# Antibody variants against a DUF4873 protein

The target was a DUF4873 domain-containing protein from Mycobacteriaceae.

Target sequence (residues cited without a prefix): MTAHDDGVYAGPASLVVDDQRHPVRIRLTGHLNAFDGHYHWQGTVHDAPAEVKAGRAVVLCIGDRDAPARLLEHTAAGDLMISGTGCPPFWP

Starting antibody Fv (heavy chain H: and light chain L:, each numbered sequentially): VH: QVQLVQSGAEVKKPGASVKVSCKAFGYVSTNYDIHWVRQAPGQGLEWVGWILPKNGETRYAQKFQGRVTMTRDTSISTAYMELSRLRSDDTAVYYCARPSESFRRALGSWGQGTMVTVSS VL: DIQMTQSPSSVSASVGDRVTIACQASQYINHYLNWYQQRPGKAPQLLIYAAEFRHSGVPSRFSGSGSGTDFTLTINSLQPEDFATYYCQQPYNEPWTFGGGTKLEIK

Computed backbone of the complex, before any changes:
């Protein structure tokens, strides 16, 4: 993805939970929030192991970029939701 | 587990230069930046900058720009920080540190520190 | 540059006490806030990263919280080995900056 893509990423990632790294697949989209002036991004986590639970704070890693994030509730399809703010880890 | 071992204490006169080394043991990834942080006696911590051993890229805090040079020798897993035109207020312990694998914006491993004393 | 203000600058407490240390950033830093412990004569050691995550080997009596500009380190059930100076640090923007430190003294 280029630095100017509007925040769609689909592909491999890692989640750091309890200081352990878990490989996952992730799909993210983002936008600039007009209320707070910060970039917000959210999406779904696929292939997460059972110990990676909803409601947890995590570090999301894509390549050599890291960002703090929060795991939310599951979708109806069973995938974990995830959100964060600021520079997303999928920008170059 | 990475260990960072630094060179020994230095005593310098104003106007001189000092070069401090930081050798990594146990894990040798060139893809993690090496940061330098200093602490004047009885004072807090001050970030100096970083070097990425993979390609030699550096970033320095503006107050050190023009006086600090960071280099590395990946063949011996060693980073260096050289500070020139020393003044008495450069007297400090200089630490090297390496990011945590859990969050690259946190300094997870630290060298033991190198005391640099600048006195006339 | 982002200034980090810690309070209190020192605190005297007894073993078993709960201690709370505050850190305030001069501008928004999201959750990008680390805490370090420095024992006398030793290098700093990472305690908490990204506001709330304990580094490997850090006892559960240490917890971090906060986001935006206001952050807190809490030590529950203070132990003798917790005698140290604690620093907050932002890695949000360069230059990375540290708070002035909080010296914890055991009564």
């Amino acid at each position: 993805m280029t630095a100017h893509d509007d925040g769609v990423y689909a592909g491999p990632a890692s989640l750091v939970v309890d200081d352990q790294r878990h490989p996952v697949r992730i799909r993210l989209t983002g936008h600039l929030n007009a209320f707070d002036g910060h970039y917000h991004w959210q999406g779904t986590v696929h292939d997460a192991p059972a110990e990676v639970k909803a409601g947890r704070a995590v570090v999301l890693c894509i390549g050599d970029r890291d960002a703090p994030a929060r795991l939310l509730e599951h979708t109806a399809a069973g995938d974990l939701m995830i959100s964060g703010t600021g520079c997303p880890p999928f920008w170059p | 587990q990475v260990q960072l071992v630094q060179s020994g204490a230095e005593v310098k006169k104003p106007g001189a230069s000092v070069k401090v080394s930081c050798k990594a043991f146990g894990y040798v990834s060139t893809n993690y930046d090496i940061h330098w942080v200093r602490q004047a006696p009885g004072q807090g911590l001050e970030w100096v900058g970083w070097i990425l051993p993979k390609n030699g890229e550096t970033r320095y805090a503006q107050k050190f720009q023009g006086r600090v040079t960071m280099t590395r020798d990946t063949s011996i897993s060693t980073a260096y920080m050289e500070l020139s035109r020393l003044r008495s207020d450069d007297t400090a312990v200089y630490y090297c540190a390496r990011p945590s694998e859990s969050f690259r914006r946190a300094l997870g491993s630290w060298g033991q520190g190198t005391m640099v004393t600048v006195s006339s | 540059d982002i200034q980090m203000t810690q309070s209190p600058s020192s605190v005297s407490a007894s073993v078993g006490d709960r201690v709370t240390i505050a850190c305030q950033a001069s501008q928004y830093i999201n959750h990008y806030l680390n805490w370090y412990q420095q024992r006398p004569g030793k290098a700093p050691q990472l305690l908490i990263y990204a506001a709330e995550f304990r580094h490997s080997g850090v006892p559960s009596r240490f917890s971090g919280s906060g986001s935006g500009t206001d952050f807190t380190l809490t030590i529950n059930s203070l132990q003798p080995e917790d005698f140290a100076t604690y620093y907050c640090q932002q890695p949000y923007n360069e230059p990375w900056t540290f708070g002035g430190g909080t010296k914890l003294e055991i009564k």

All structures and binding outcomes here were computed predictions, not measurements.

Trial 1. H:S102R/L:E52F was predicted to bind far more weakly than the starting design, which remained the running best. In CDR-H3, H:S102 had hydrogen-bonded to D19, while L:E52 in CDR-L2 had formed a salt bridge with R70. The variant could not be placed reliably on the target, so its contacts were unknown. Phenylalanine cannot make a salt bridge, which offered one explanation, but the longer side chain at H:102 may also have contributed.

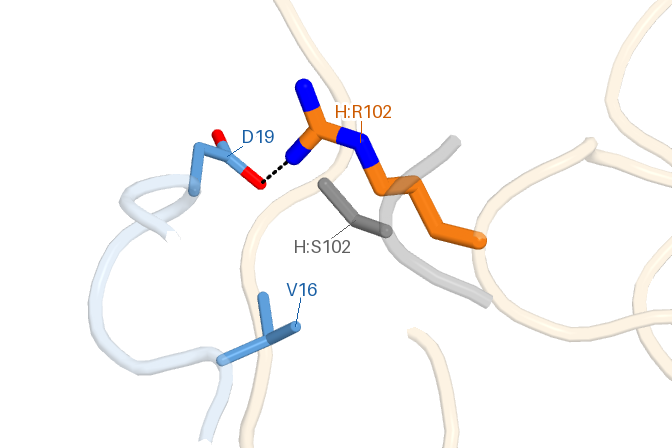
H:S102R is shown beside V16 and D19, with the old side chain in gray, the new one in orange and target residues in blue. Here and below, any dashes link polar atoms that lie close in one sampled model; the text follows the consensus of the predictions, so the two can differ.

Trial 2. L:H31L/L:F53A was predicted to improve binding greatly and became the running best. Leucine at L:31 in CDR-L1 rested against P68, as histidine had. Alanine at L:53 gave up the phenylalanine's contacts with the strand residues A57, V58 and V59, while H:F103 gained contact with P68. Leucine may have suited the nonpolar proline ring better, or removing the bulky phenylalanine may have let the loops settle; neither edit was tested alone.

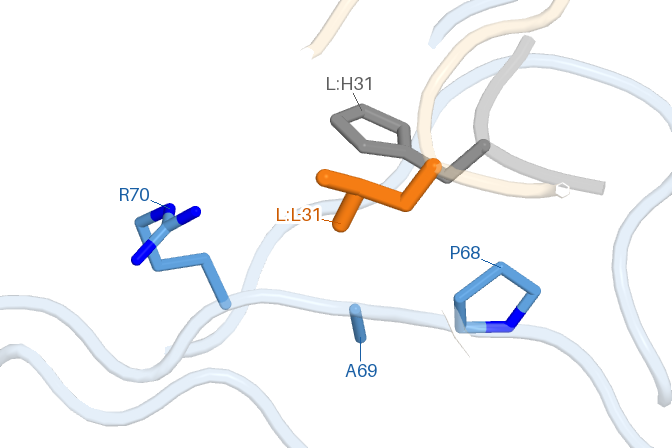
L:H31L is shown with target residues P68, A69 and R70.

Trial 3. H:R105Y/L:L31I/L:H55K was predicted to impair binding and was dropped. Tyrosine at H:105 reached D66, whereas arginine had made no lasting contact. Isoleucine at L:31 still lay against P68, and lysine at L:55 only grazed D19, like the histidine before it. These contacts did not explain the decline.

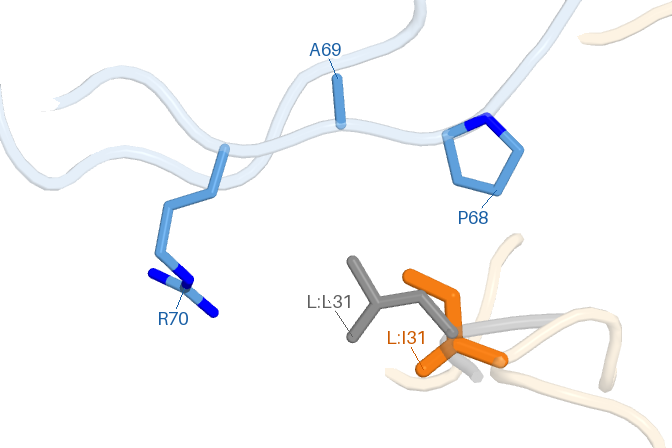
L:L31I is shown near P68, A69 and R70 of the target.

Trial 4. H:S102Y/L:L31Y was predicted to destabilize the complex severely, so the running best stood. Tyrosine at H:102 exchanged the serine's hydrogen bond to D19 for packing against V16 and D19. Tyrosine at L:31 kept the P68 contact and added both packing and a hydrogen bond with R70. The added contacts may have come with a poorer fit, although which ring was responsible remained unclear.

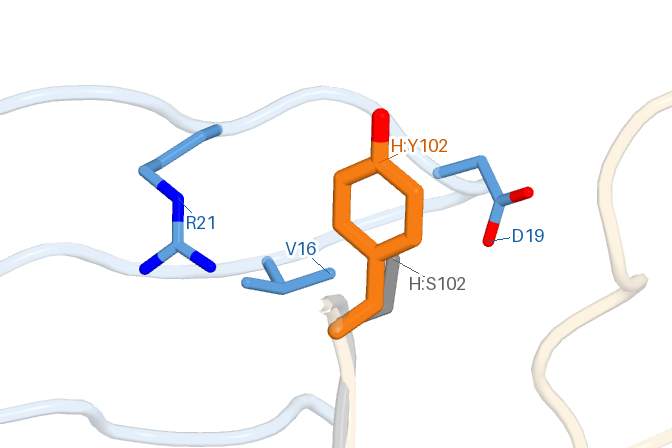
H:S102Y is shown with target residues V16, D19 and R21.

Trial 5. With L:N30H/L:Y49M/L:A50F, the antibody was predicted to bind much more weakly, and the edits were discarded. L:N30 had hydrogen-bonded to the T85 backbone, and the framework residue L:Y49 had hydrogen-bonded to D19 while lying against D19 and V59. L:A50 had only brushed V59 and P68. No dependable model of the new complex emerged, leaving the lost tyrosine hydroxyl and crowding at L:30 or L:50 as possible causes.

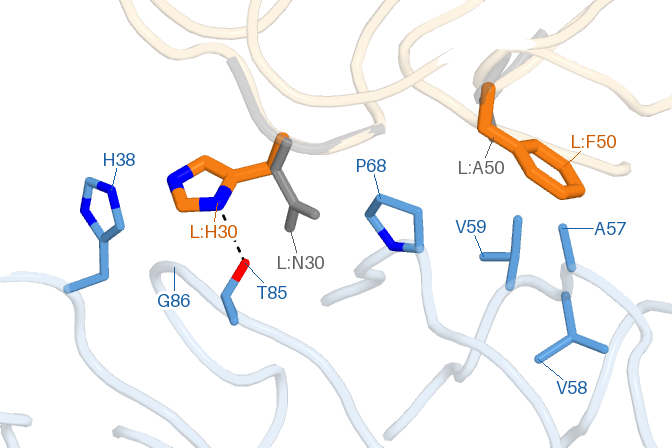
L:A50F and L:N30H are shown among target residues including H38, V59, P68 and T85.

Trial 6. H:S102R/H:R104P was predicted to impair binding sharply and was not kept. H:R104 had lain against the acidic D64 and D66, forming a salt bridge with D64 and a hydrogen bond to its backbone. Its own backbone had hydrogen-bonded to D66. Proline has neither a positive charge nor a backbone NH, so it seemed poorly suited here. However, the variant's placement was uncertain, and it also lacked the serine that had bonded to D19.

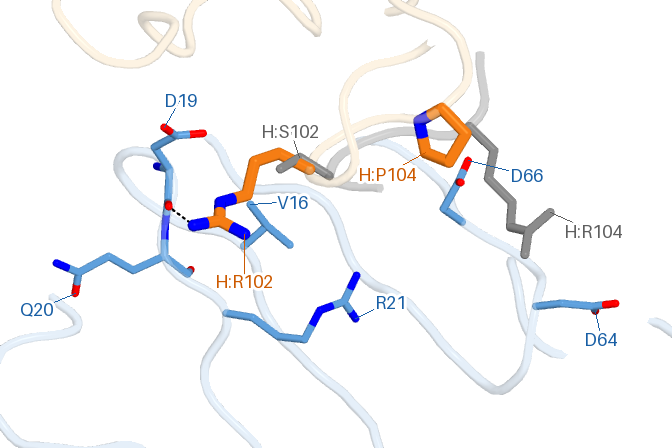
H:S102R and H:R104P are shown with target residues including D19, R21, D64 and D66.

Trial 7. The single edit L:Y32V was predicted to destabilize the complex and was set aside. Both tyrosine and valine at this CDR-L1 position touched P68. Aromatic rings often stack well against proline, so the smaller, branched valine probably offered a less favorable surface for the same contact.

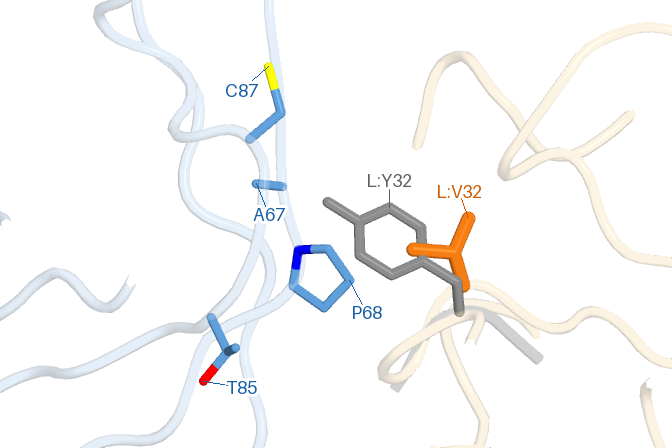
L:Y32V is shown beside target residues A67, P68, T85 and C87.

Trial 8. H:F103H/H:R104N/L:A50Y was predicted to bind far more weakly, leaving the running best unchanged. H:F103 had packed against V59, D66 and P68, while H:R104 had engaged D64 and D66. Together the edits made a nonpolar ring more polar, removed a positive charge and enlarged L:50 beside V59 and P68. Any of these could have mattered, and the modelled arrangement was too uncertain to distinguish them.

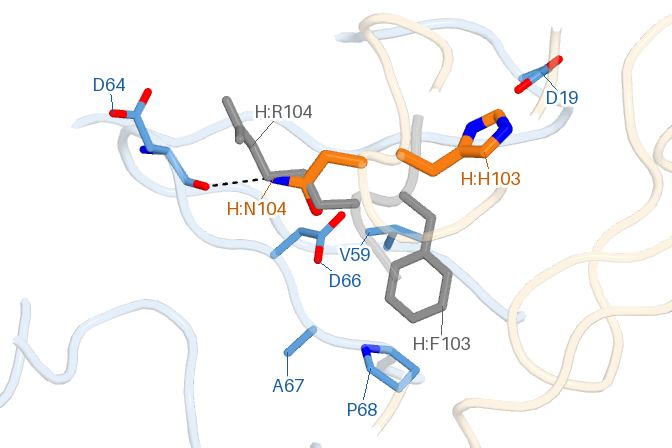
H:R104N and H:F103H are shown with target residues including V59, D64, D66 and P68.

Trial 9. On its own, H:R104Y was predicted to impair binding greatly and was rejected. Tyrosine packed along D64, R65 and D66 and preserved the backbone hydrogen bond to D66. It lost both the salt bridge with D64 and the hydrogen bond to that residue's backbone. This suggested that covering the acidic patch with a ring could not replace arginine's charge and hydrogen bonding.

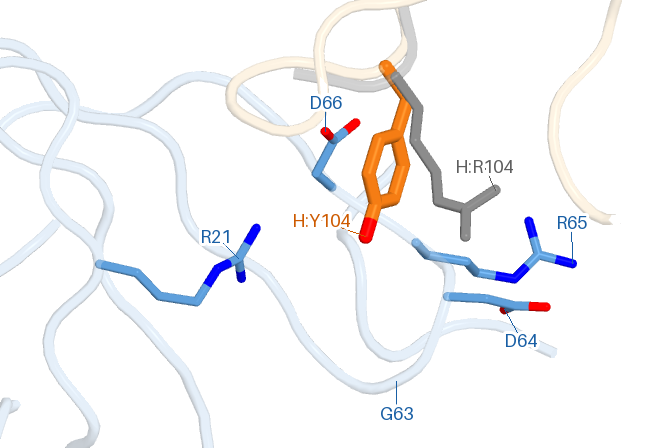
H:R104Y is shown with target residues including D64, R65 and D66.

Trial 10. L:N30S was predicted to stabilize the complex and was carried into the running best. Like asparagine, serine sat against T85 and hydrogen-bonded to its backbone, so the contacts alone did not account for the gain. The shorter side chain may have made the same bond with less strain or less loss of flexibility.

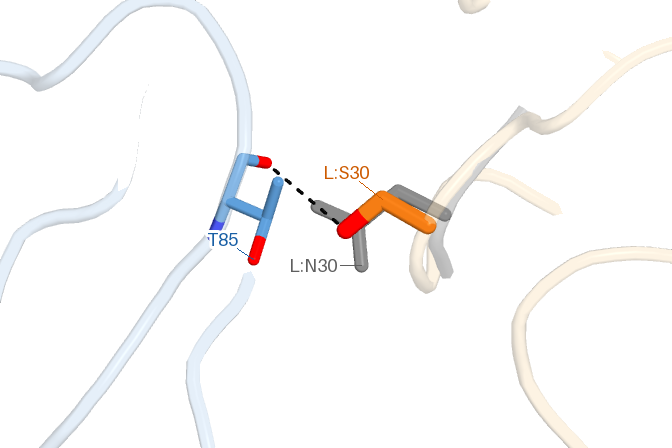
L:N30S is shown next to T85 of the target.

Trial 11. H:F103S/L:Y28H/L:Y92F was predicted to leave binding about the same and was not adopted. Serine at H:103 kept contact with V59 but not with D66 or P68. Histidine at L:28 only skimmed H38, where tyrosine had packed against H38 and T85. In CDR-L3, L:92 went from grazing G86 to packing against H38. Elsewhere, L:L31 reached R70 and L:S30 lost its hydrogen bond to T85. The gains and losses may have offset each other.

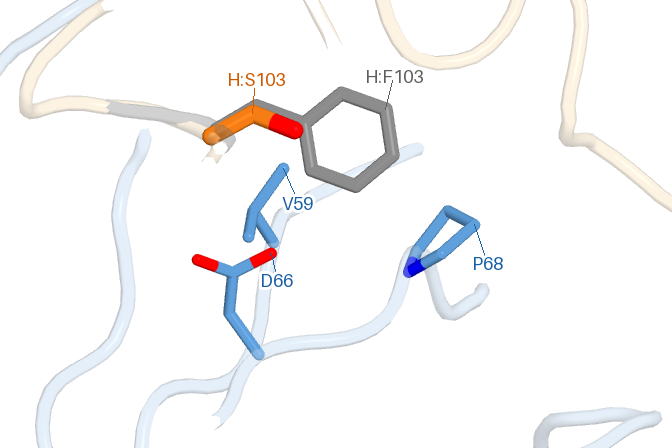
H:F103S is shown with target residues V59, D66 and P68.

Trial 12. H:R104K/L:S30D was predicted to bind more weakly and was dropped. Lysine retained the contacts that arginine made with D64 and D66 in the running best. Aspartate kept serine's T85 contacts and added a hydrogen bond to that residue. No lost contact explained the result; the cost of partly burying aspartate's charge, or lysine's more limited hydrogen-bonding geometry, might have done so.

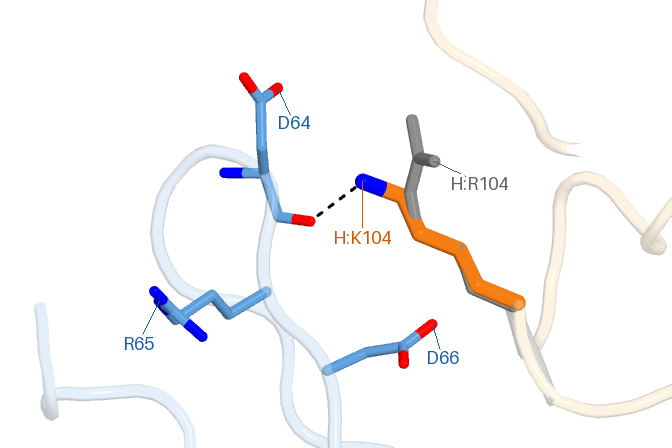
H:R104K is shown beside target residues D64, R65 and D66.

Trial 13. H:F103R was predicted to destabilize the complex greatly and was not retained. Arginine kept the V59 contact but left D66 and P68, instead touching V16 and forming a salt bridge with D19. H:S102 switched its hydrogen bond from D19 to R21, and H:E101 lost its backbone bond to R21. The new charge pair appeared to rearrange CDR-H3's contacts at a cost greater than its benefit.

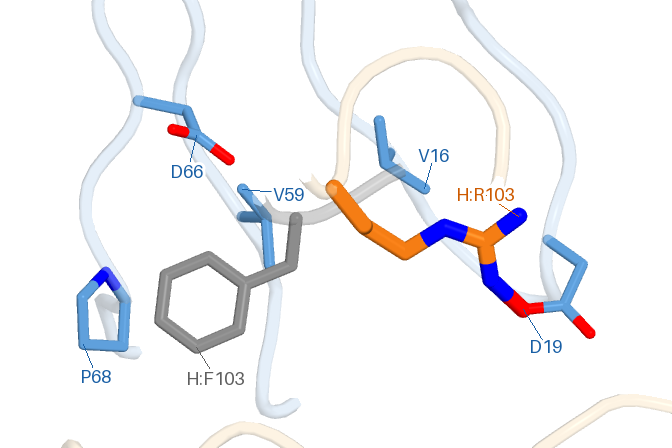
H:F103R is shown with target residues V16, D19, V59, D66 and P68.

Trial 14. H:D33N/L:A53N/L:N93G was predicted to bind more tightly and became the running best. Where alanine had made no consistent contact, asparagine at L:53 hydrogen-bonded to R56 and to the backbones of D18 and A57. L:Y49 added a bond to the D19 backbone, L:L31 reached A57 and H:R104 packed against D64, although H:F103 left D66. Neither H:33 nor L:93 had a stable target contact before or after. That made L:A53N the likeliest contributor, but its effect was not isolated.

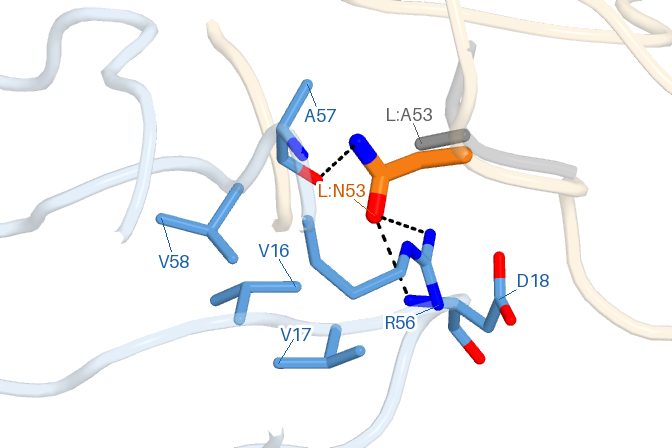
L:A53N is shown among target residues including D18, R56 and A57.

Trial 15. H:F103N/L:E52Y/L:R54K was predicted to impair binding severely, and the running best was kept. L:E52 had formed salt bridges with R56 and R70 and a hydrogen bond to the A57 backbone. L:R54 had paired with D18, and H:F103 had rested against V59 and P68. The variant gave no trustworthy binding geometry. Removing the negative charge between the target's arginines was a plausible cause, though the other edits could have shared the blame.

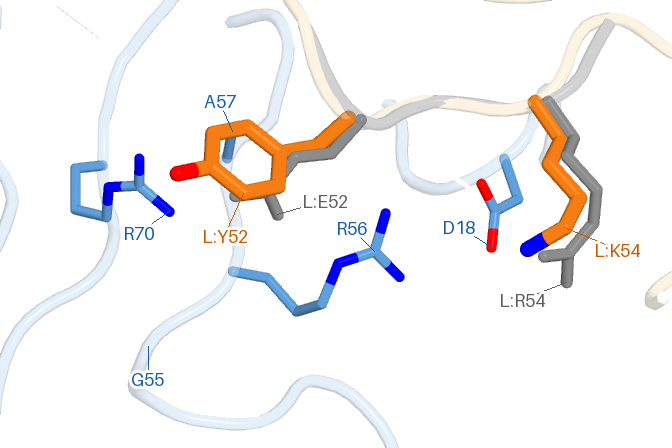
L:E52Y and L:R54K are shown near D18, R56, A57 and R70, with the variant laid onto the earlier design's pose.

Trial 16. H:S102W/L:Y49H/L:R54K was predicted to bind about as tightly as the running best and did not replace it. Tryptophan traded serine's D19 hydrogen bond for packing across V16, D19, Q20 and R21. Histidine at L:49 lost the tyrosine's bonds to D19, and L:H55 and L:S56 lost theirs too. Lysine at L:54 kept the backbone bond to D18 but not the salt bridge. Broader packing may have compensated for these losses, and bulk at H:102 was evidently tolerable in this combination.

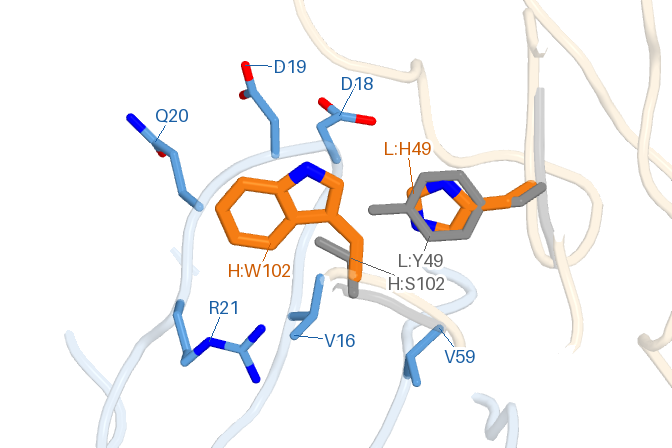
H:S102W and L:Y49H are shown with target residues V16, D18, D19, Q20, R21 and V59.

The best design overall came from trial 14 and was predicted to bind far more tightly than the start, with a confidently modelled interface. Relative to the start, it carried H:D33N/L:N30S/L:H31L/L:F53N/L:N93G.

Final sequence: VH: QVQLVQSGAEVKKPGASVKVSCKAFGYVSTNYNIHWVRQAPGQGLEWVGWILPKNGETRYAQKFQGRVTMTRDTSISTAYMELSRLRSDDTAVYYCARPSESFRRALGSWGQGTMVTVSS VL: DIQMTQSPSSVSASVGDRVTIACQASQYISLYLNWYQQRPGKAPQLLIYAAENRHSGVPSRFSGSGSGTDFTLTINSLQPEDFATYYCQQPYGEPWTFGGGTKLEIK

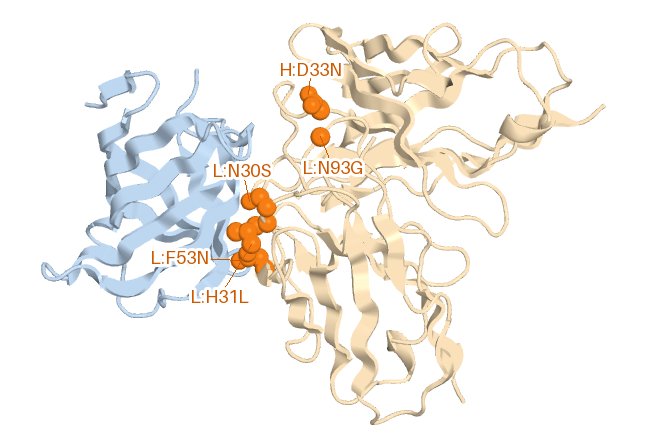
The whole final complex is shown with the target in pale blue, the binder in pale orange and the side chains that differ from the start as orange spheres.

The predictions favored a binder that matched the target's charged patches and covered the nonpolar surface around V59 and P68. Arginine at H:104 suited the acidic D64 and D66. Glutamate at L:52 paired with R56 and R70, though it was only ever replaced alongside other edits. Around P68, the preferred set was tyrosine at L:32, leucine at L:31 and phenylalanine at H:103, with serine at H:103 tolerated in one combination.

Where the target offered backbone partners, the predictions favored compact polar side chains: serine at L:30 for T85 and, less certainly, asparagine at L:53 for D18 and A57. The D18 and D19 loop was held by H:S102, L:Y49 and L:R54 through L:S56, although a variant relying more on packing fared similarly. The clearest things to avoid were tyrosine at H:104, arginine at H:103 and valine at L:32. Aromatic residues at L:50 or L:52 and arginine at H:102 also deserved caution, having appeared only in combinations predicted to bind far more weakly.